How can a small helical protein grip a site where oily side chains lie among charged groups and exposed backbone? Burying the nonpolar patches is favorable, but covering polar atoms strips away their water, a cost that new partners must repay. The target posing this problem is an SRPBCC family protein from Acidobacteriaceae, and the design is a 69-residue minibinder. All structures and binding effects described here are computed, and none is measured.

Target sequence: MSLQTVTRAAESDLEPIEIYKVLADVSNLPRWAPAFADSIESTDKTHFRVTKNGDSFDMELFLHPAALAVDYIREMADHRRGGAYIRVTPRPLGGSAVIITVPIAPTTNESDVAKVLEQELAEIIRLTRP

Starting binder: SVRLLIASVIYMMQFAESPEEFDKIIDFVKRKLKEAKDNGESPETIEAIKELIEKVKQQKKAFVEYMKQ

Folding the sequences together gives this model.
Amino acid sequence: MSLQTVTRAAESDLEPIEIYKVLADVSNLPRWAPAFADSIESTDKTHFRVTKNGDSFDMELFLHPAALAVDYIREMADHRRGGAYIRVTPRPLGGSAVIITVPIAPTTNESDVAKVLEQELAEIIRLTRP
Amino acid sequence: SVRLLIASVIYMMQFAESPEEFDKIIDFVKRKLKEAKDNGESPETIEAIKELIEKVKQQKKAFVEYMKQ
């Protein structure tokens, strides 16, 4: 049975709120997801435009600060929703787990997507370090 | 870099909603192949980009078969 999502997680000693702040600022997206975004333009508080390789598309930002959750959503014409659902979880002995889930198309190679998410998680952690 | 190009193409395939969009991705990677050859990039880089073109073609084929269902 094929998967409909891909999820990856990474752990670090960084404080959960510091990771959340990096994710909640959409201007950081090209820094940790350069394969997805060359530049960002905020069009209002919850909407932004992504430009990649000369093409542009609009996205919506959903912030859930009490849950340390950030969603980046692009509406797709088919029934599949584009997006990334990111969660930060405090660890009992300090630090954080950062989790990204993305929906995928039925024909998507999940291993390829997983590798991209691992790279992005590493960049999120790197970007957050003082 | 080749790593960044591959990740970008994976994103493009993830968002493709028609066979025509896959054709645009193939054309994009073919242009990147030409640029790499013109810039004298390594044989390893050129081979990786050729493999990426074949990956996109295979994903297009799978997408088209799914659409028939």

The binder's first helix lies against the target's P34, A35 and F36 and a target helix that includes D112 through E120. Its second helix reaches target N53, and its third meets target P106, T107 and D112. Each variant is made from and compared with the parent, the best design so far. Mutations are always in the binder.

Were the binder to carry R3→K, E17→R and F28→L, how would it fare against the parent? R3 rests on target Q119 and F28 on target N53, while E17, in a loop, touches target M76 and A77 and hydrogen-bonds to the latter's backbone.

It is predicted to fare far worse. K3 keeps its contact, but R17 only grazes A77 and L28 has no stable partner. Either loss could contribute, and the starting design remains the parent.

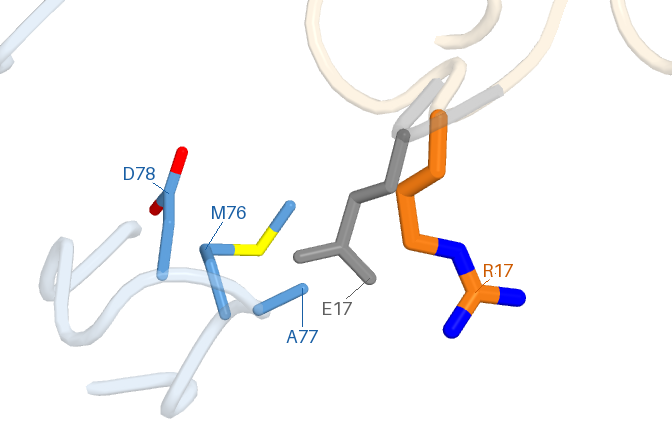
E17→R beside target M76, A77 and D78, with the old side chain in gray, the new one in orange and target residues in blue. In every panel, a dashed line is a polar contact in that particular model; the text follows the consensus of the predictions, so the two can differ.

Assuming a variant with S8→T, I10→V and I25→T were built, would it beat the parent? In helix 1, S8 hydrogen-bonds to the backbone of target A35, and I10 lies against target D112, V113 and V116. I25, in helix 2, makes no lasting target contact.

Yes, it is predicted to bind better, and all three mutations carry forward. T8 now leans on target K52, and V10 keeps the same partners. Binder A7 gains contact with target V116 and binder A16 a backbone hydrogen bond to target R81, though E17 stops packing against A77. The helix may settle more snugly, but no single mutation can take the credit.

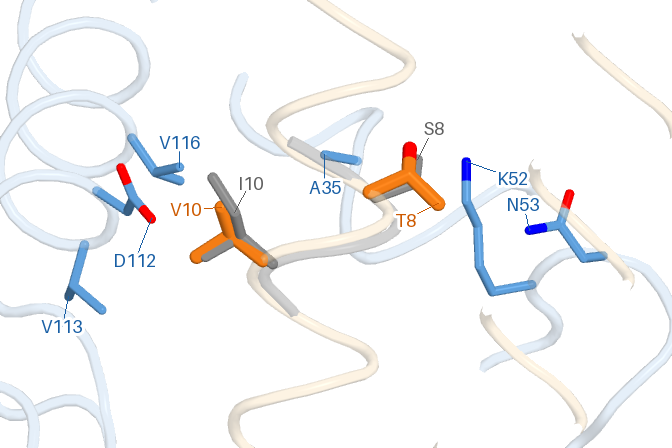
I10→V and S8→T with target A35, K52, D112, V113 and V116.

Would a variant with V10→L, Q14→M and F28→N be preferred over the parent? V10 meets the target helix and F28 target N53. Q14, in helix 1, touches target I104, hydrogen-bonds to the backbone of target P103, and uses its own backbone to bond to target R81.

No, the parent is predicted to bind far better. L10 retains its neighbors, M14 trades the glutamine's contacts for target T108, and N28 lets go of N53. Binder F15 and A16 also lose contacts, suggesting a disturbance spread across the interface.

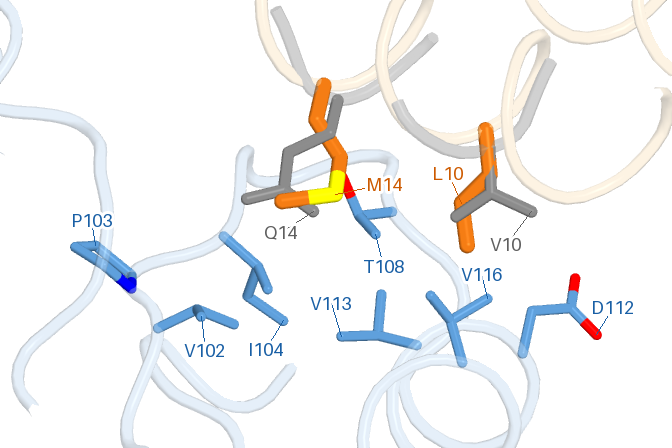
Q14→M and V10→L near target P103, I104, T108, V113 and V116.

Does combining A16→W with Y66→L affect binding? The backbone of loop residue A16 bonds to target R81, and Y66, in helix 3, covers target P106 and T107.

It seems to: predicted binding weakens sharply. The variant cannot be placed reliably on the target, so its contacts are unknown. Crowding at the loop or the loss of an aromatic ring against proline is plausible but unconfirmed.

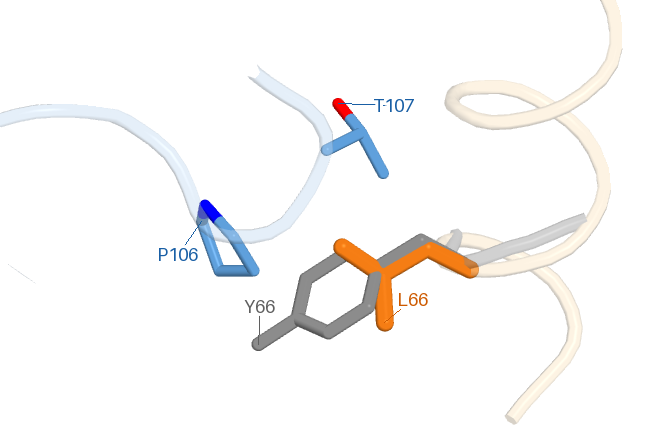
Y66→L laid onto the parent's pose, beside target P106 and T107.

Can L4→Y, A7→R and T8→V together be regarded as beneficial? All sit in helix 1, where L4 touches target P34 and A35, A7 target V116, and T8 target K52.

No, they are predicted to be detrimental. Y4 adds a hydrogen bond to K52, R7 also reaches Q119, and V8 moves to A35. Meanwhile, binder R3 loses Q119, and both backbone bonds to target R81 disappear. The new contacts apparently fail to repay the rearrangement.

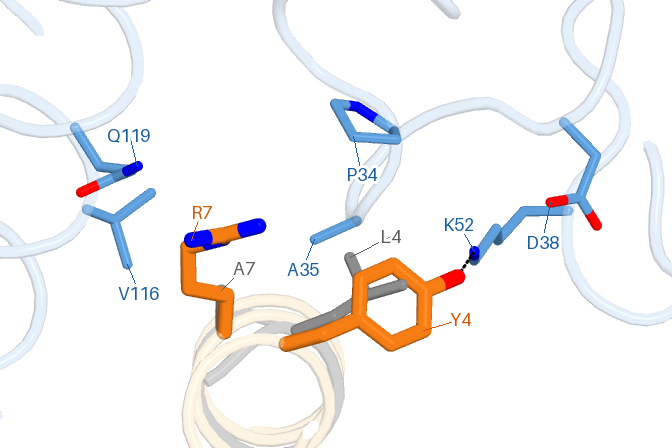
L4→Y and A7→R with target P34, A35, K52, V116 and Q119.

Were the binder to carry A7→W and Q14→M, how would it compare with the parent? A7 touches target V116, and Q14 engages target R81, P103 and I104.

Its predicted binding is about on par, so the parent stays. W7 spans V116 and Q119, while M14 lies against target T108 and V113. Added nonpolar contact may offset the lost hydrogen bonds, and position 7 can evidently hold a large side chain in this setting.

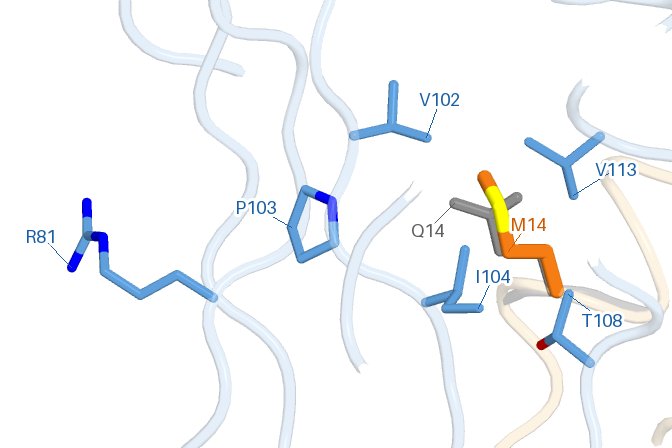
Q14→M among target R81, P103, I104, T108 and V113.

Assuming the F15→Y variant were built, would it beat the parent? F15, at the end of helix 1, nestles against target F36, R74 and M76.

Probably not; they are computed to be even. Y15 keeps those partners and hydrogen-bonds to the backbone of target G83, while the binder's backbone bonds to target R81 vanish. The hydroxyl's new bond may merely repay the cost of leaving water.

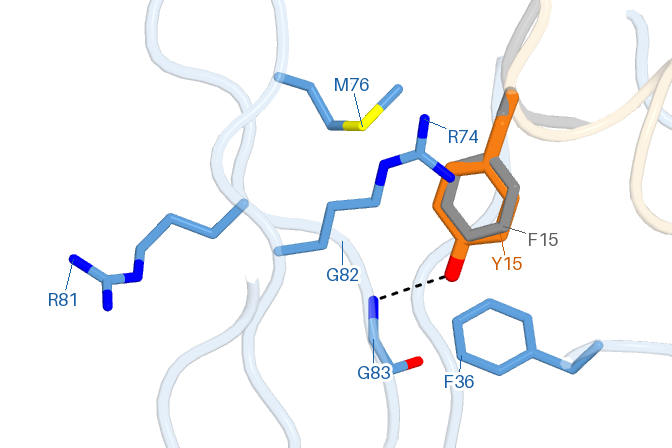
F15→Y with target F36, R74, M76 and G83.

Would a variant with V10→I, F15→Y and V29→A be preferred? V10 faces target D112, V113 and V116, F15 meets target F36, R74 and M76, and V29, in helix 2, has no regular target partner.

No, neither design is predicted to bind better, and the parent is kept. I10 has the same neighbors, Y15 again bonds to G83 and also touches target G82, and A29 stays out of contact. Valine and isoleucine, both branched near the backbone, seem to suit position 10 similarly.

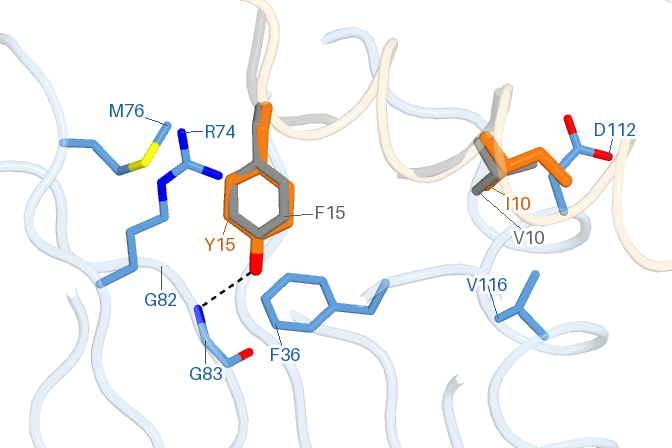
F15→Y and V10→I near target F36, M76, G82, G83, D112 and V116.

Do A7→M, K55→G and F63→M affect how the binder binds? A7 contacts target V116. In helix 3, K55 forms a salt bridge with target D112, and F63 brushes target T107.

They appear to: predicted binding is much weaker. No dependable pose emerges to explain why. Glycine cannot make the salt bridge and tends to destabilize helices, which makes it a suspect, though the methionines may contribute.

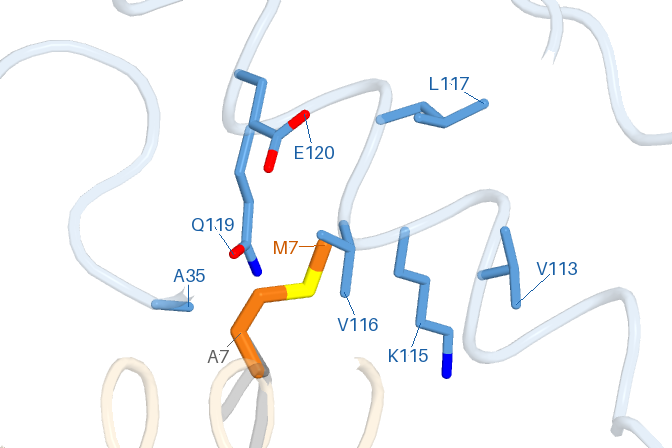
A7→M laid onto the parent's pose, near target A35, V116, Q119 and E120.

Can Q14→L be regarded as beneficial? The glutamine lies against target I104 and takes part in hydrogen bonds with target P103 and R81.

Yes, predicted binding improves, and this variant becomes the parent. L14 keeps the I104 contact without either hydrogen bond. Because the mutation stands alone, the gain belongs to it. Leucine probably suits this nonpolar neighbor while avoiding the cost of burying an amide.

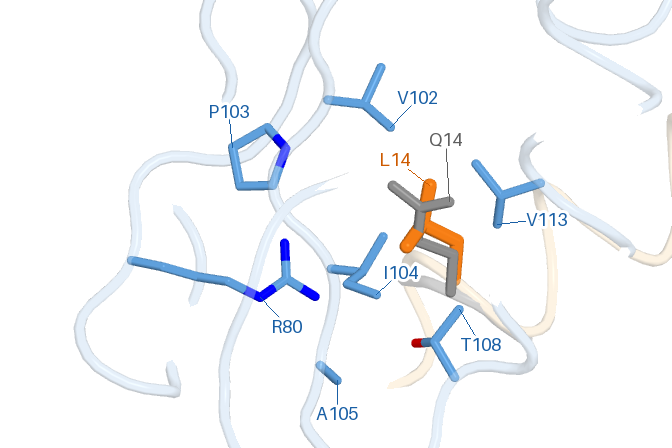
Q14→L beside target P103, I104, T108 and V113.

Were helix 3 to carry K55→R, Q59→I and F63→Y, how would the binder fare? In the new parent, K55 both touches and pairs with target D112, Q59 hydrogen-bonds to the backbone of target T107, and F63 skims T107.

It is expected to bind worse than the parent. R55 preserves the salt bridge, Y63 remains marginal, and I59 only brushes T107 and D112. Isoleucine may be a poor match for this polar spot, though its effect is not isolated.

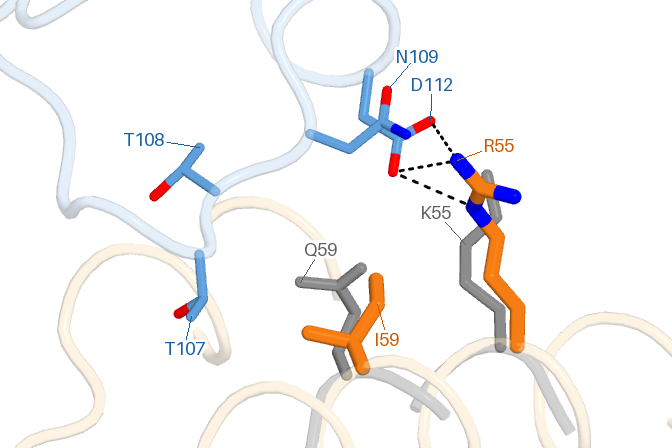
K55→R and Q59→I with target T107, T108, N109 and D112.

Assuming Q59→N alone were built, would it beat the parent? Q59 supplies a hydrogen bond to the backbone of target T107.

Probably not; predicted binding is about level, and Q59 stays. N59 makes the same bond, so the shorter amide seems to reach well enough.

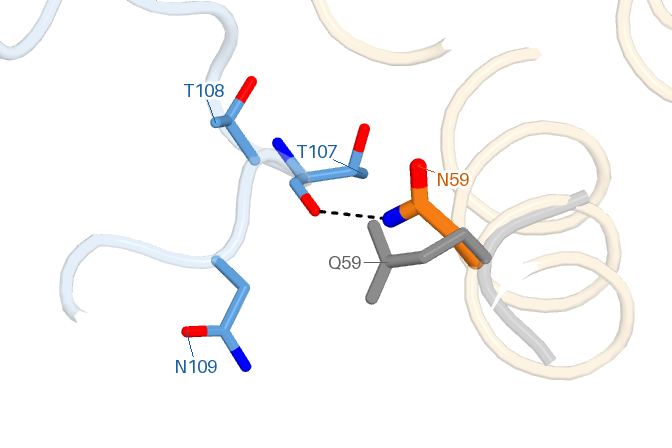
Q59→N near target T107, T108 and N109.

Would a variant with R3→T and A62→I be preferred over the parent? R3, early in helix 1, leans on target Q119, and A62, in helix 3, sits against target T107.

Yes, it is predicted to bind better, and both mutations carry forward. T3 scarcely reaches Q119, while I62 keeps the contact with T107. The larger side chain may cover the threonine's methyl group more fully, but the contacts do not reveal which mutation helps.

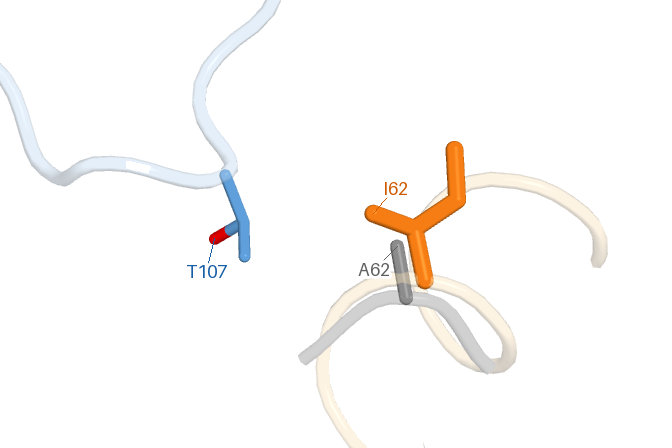
A62→I beside target T107.

Do F15→T, E17→L and F28→Q affect binding? In this parent, F15 touches target F36 and M76, E17 holds target M76 and A77, and F28 rests on target N53.

They seem to: modelled binding weakens. T15 retains only M76, and Q28 hardly meets N53. L17 extends to target D78 but cannot hydrogen-bond to A77 through its side chain. Removing two aromatic rings and that bond probably outweighs the added contact.

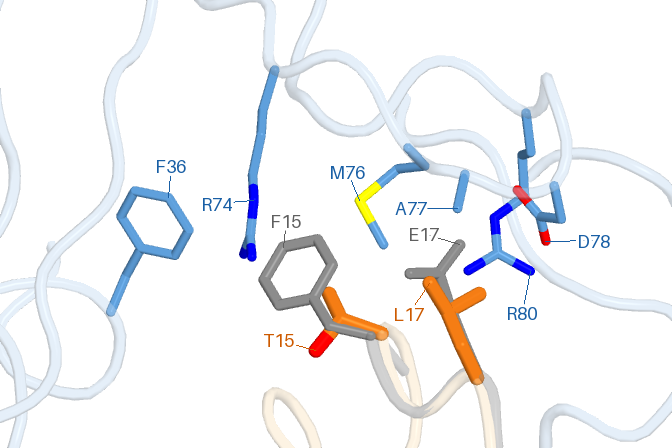
E17→L and F15→T with target F36, M76, A77 and D78.

Can F15→Y be regarded as beneficial now that the neighboring residue is L14? The phenylalanine lies against target F36 and M76.

No, it is again predicted to be inconsequential, and F15 stays. Y15 keeps both partners, adds target R74 and bonds to the backbone of target G83. The repeated result suggests that the ring matters more than the hydroxyl.

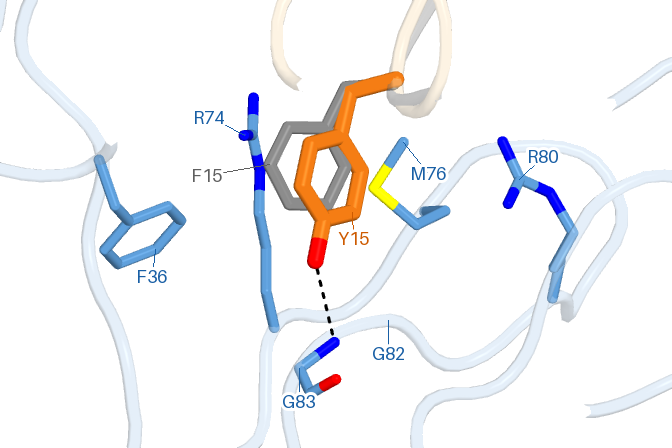
F15→Y among target F36, R74, M76 and G83.

Were the binder to carry A7→P and F15→L, how would it fare? A7 meets target V116, while F15 bridges target F36 and M76.

Its predicted binding is worse than the parent's. P7 touches target A35 as well as V116, but L15 loses F36, and binder K55 no longer packs against target D112. Proline may distort helix 1, and leucine, like threonine, seems unable to match the ring's reach.

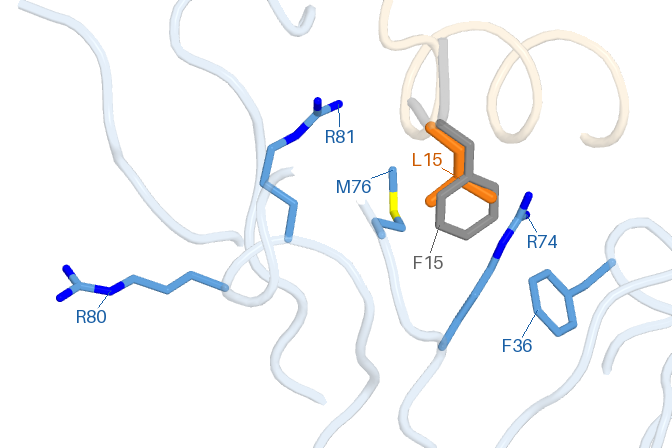
F15→L near target F36, R74 and M76.

Assuming a variant with L4→F, A7→V and Q59→S were built, would it beat the parent? L4 covers target P34 and A35, A7 touches target V116, and Q59 bonds to the backbone of target T107.

Probably not; it is predicted to fall far short. Its position on the target is too uncertain for contacts to explain the result. Valine and serine favor helices less than the residues they replace, which might play a part.

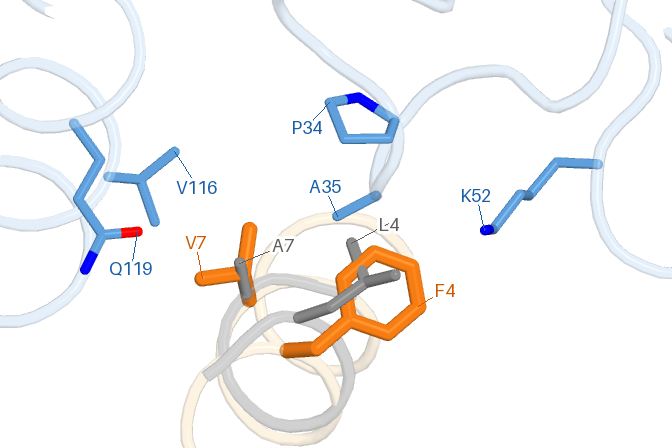
L4→F and A7→V laid onto the parent's pose, with target P34, A35 and V116.

Would the K55→H variant be preferred over the parent? K55 lies against target D112 and forms a salt bridge with it.

No, neither is predicted to bind better, so K55 stays. H55 touches D112 and hydrogen-bonds to it, while binder Q59 loses its bond to target T107. A hydrogen bond can apparently stand in for the salt bridge, and the Q59 bond looks dispensable here.

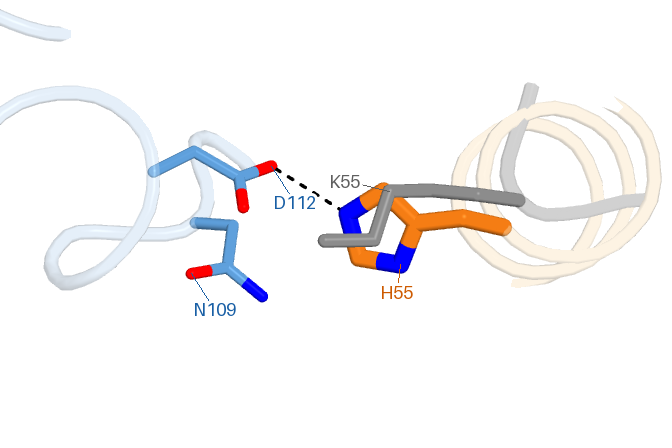
K55→H beside target N109 and D112.

The best design overall carries R3→T, S8→T, I10→V, Q14→L, I25→T and A62→I. It is predicted to bind far better than the starting binder, with a confidently modelled interface.

Final binder: SVTLLIATVVYMMLFAESPEEFDKTIDFVKRKLKEAKDNGESPETIEAIKELIEKVKQQKKIFVEYMKQ

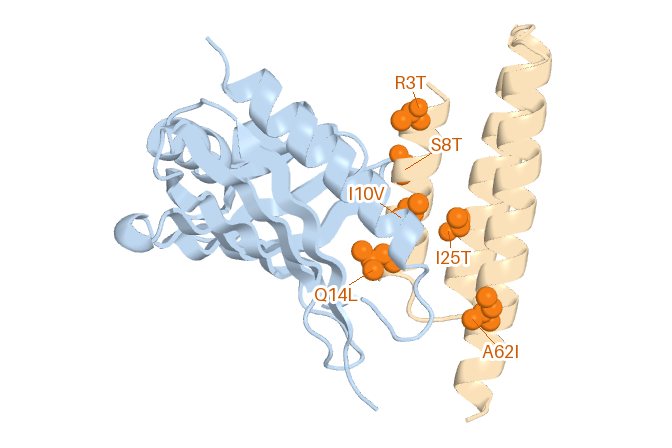
The whole final complex, with the target in pale blue, the binder in pale orange and side chains that differ from the start as orange spheres.

The predictions favor a largely nonpolar face on binder helix 1. The clearest gain is leucine at position 14, against target I104. Position 15 suits an aromatic ring, phenylalanine or tyrosine, that reaches target F36 and M76, while position 10 accepts valine or isoleucine against the target helix. L4, A7 and T8 extend the face. Y11 touches target A35, F36 and V116 and hydrogen-bonds to target E120, but is never varied.

Around this core, the favored binder keeps E17 bonded to the backbone of target A77 and F28 against target N53. Helix 3 offers target D112 a charged or hydrogen-bonding partner at position 55, and surrounds target T107 with an amide at 59, isoleucine at 62 and tyrosine at 66.

The warnings come from combined mutations and are therefore less certain. The predictions disfavor variants that remove the rings at binder positions 15, 28 or 66, replace E17, or put proline or glycine into the contacting helices. They also give little reason to add hydrogen bonds for their own sake, since matching nonpolar surfaces appears to serve this site better.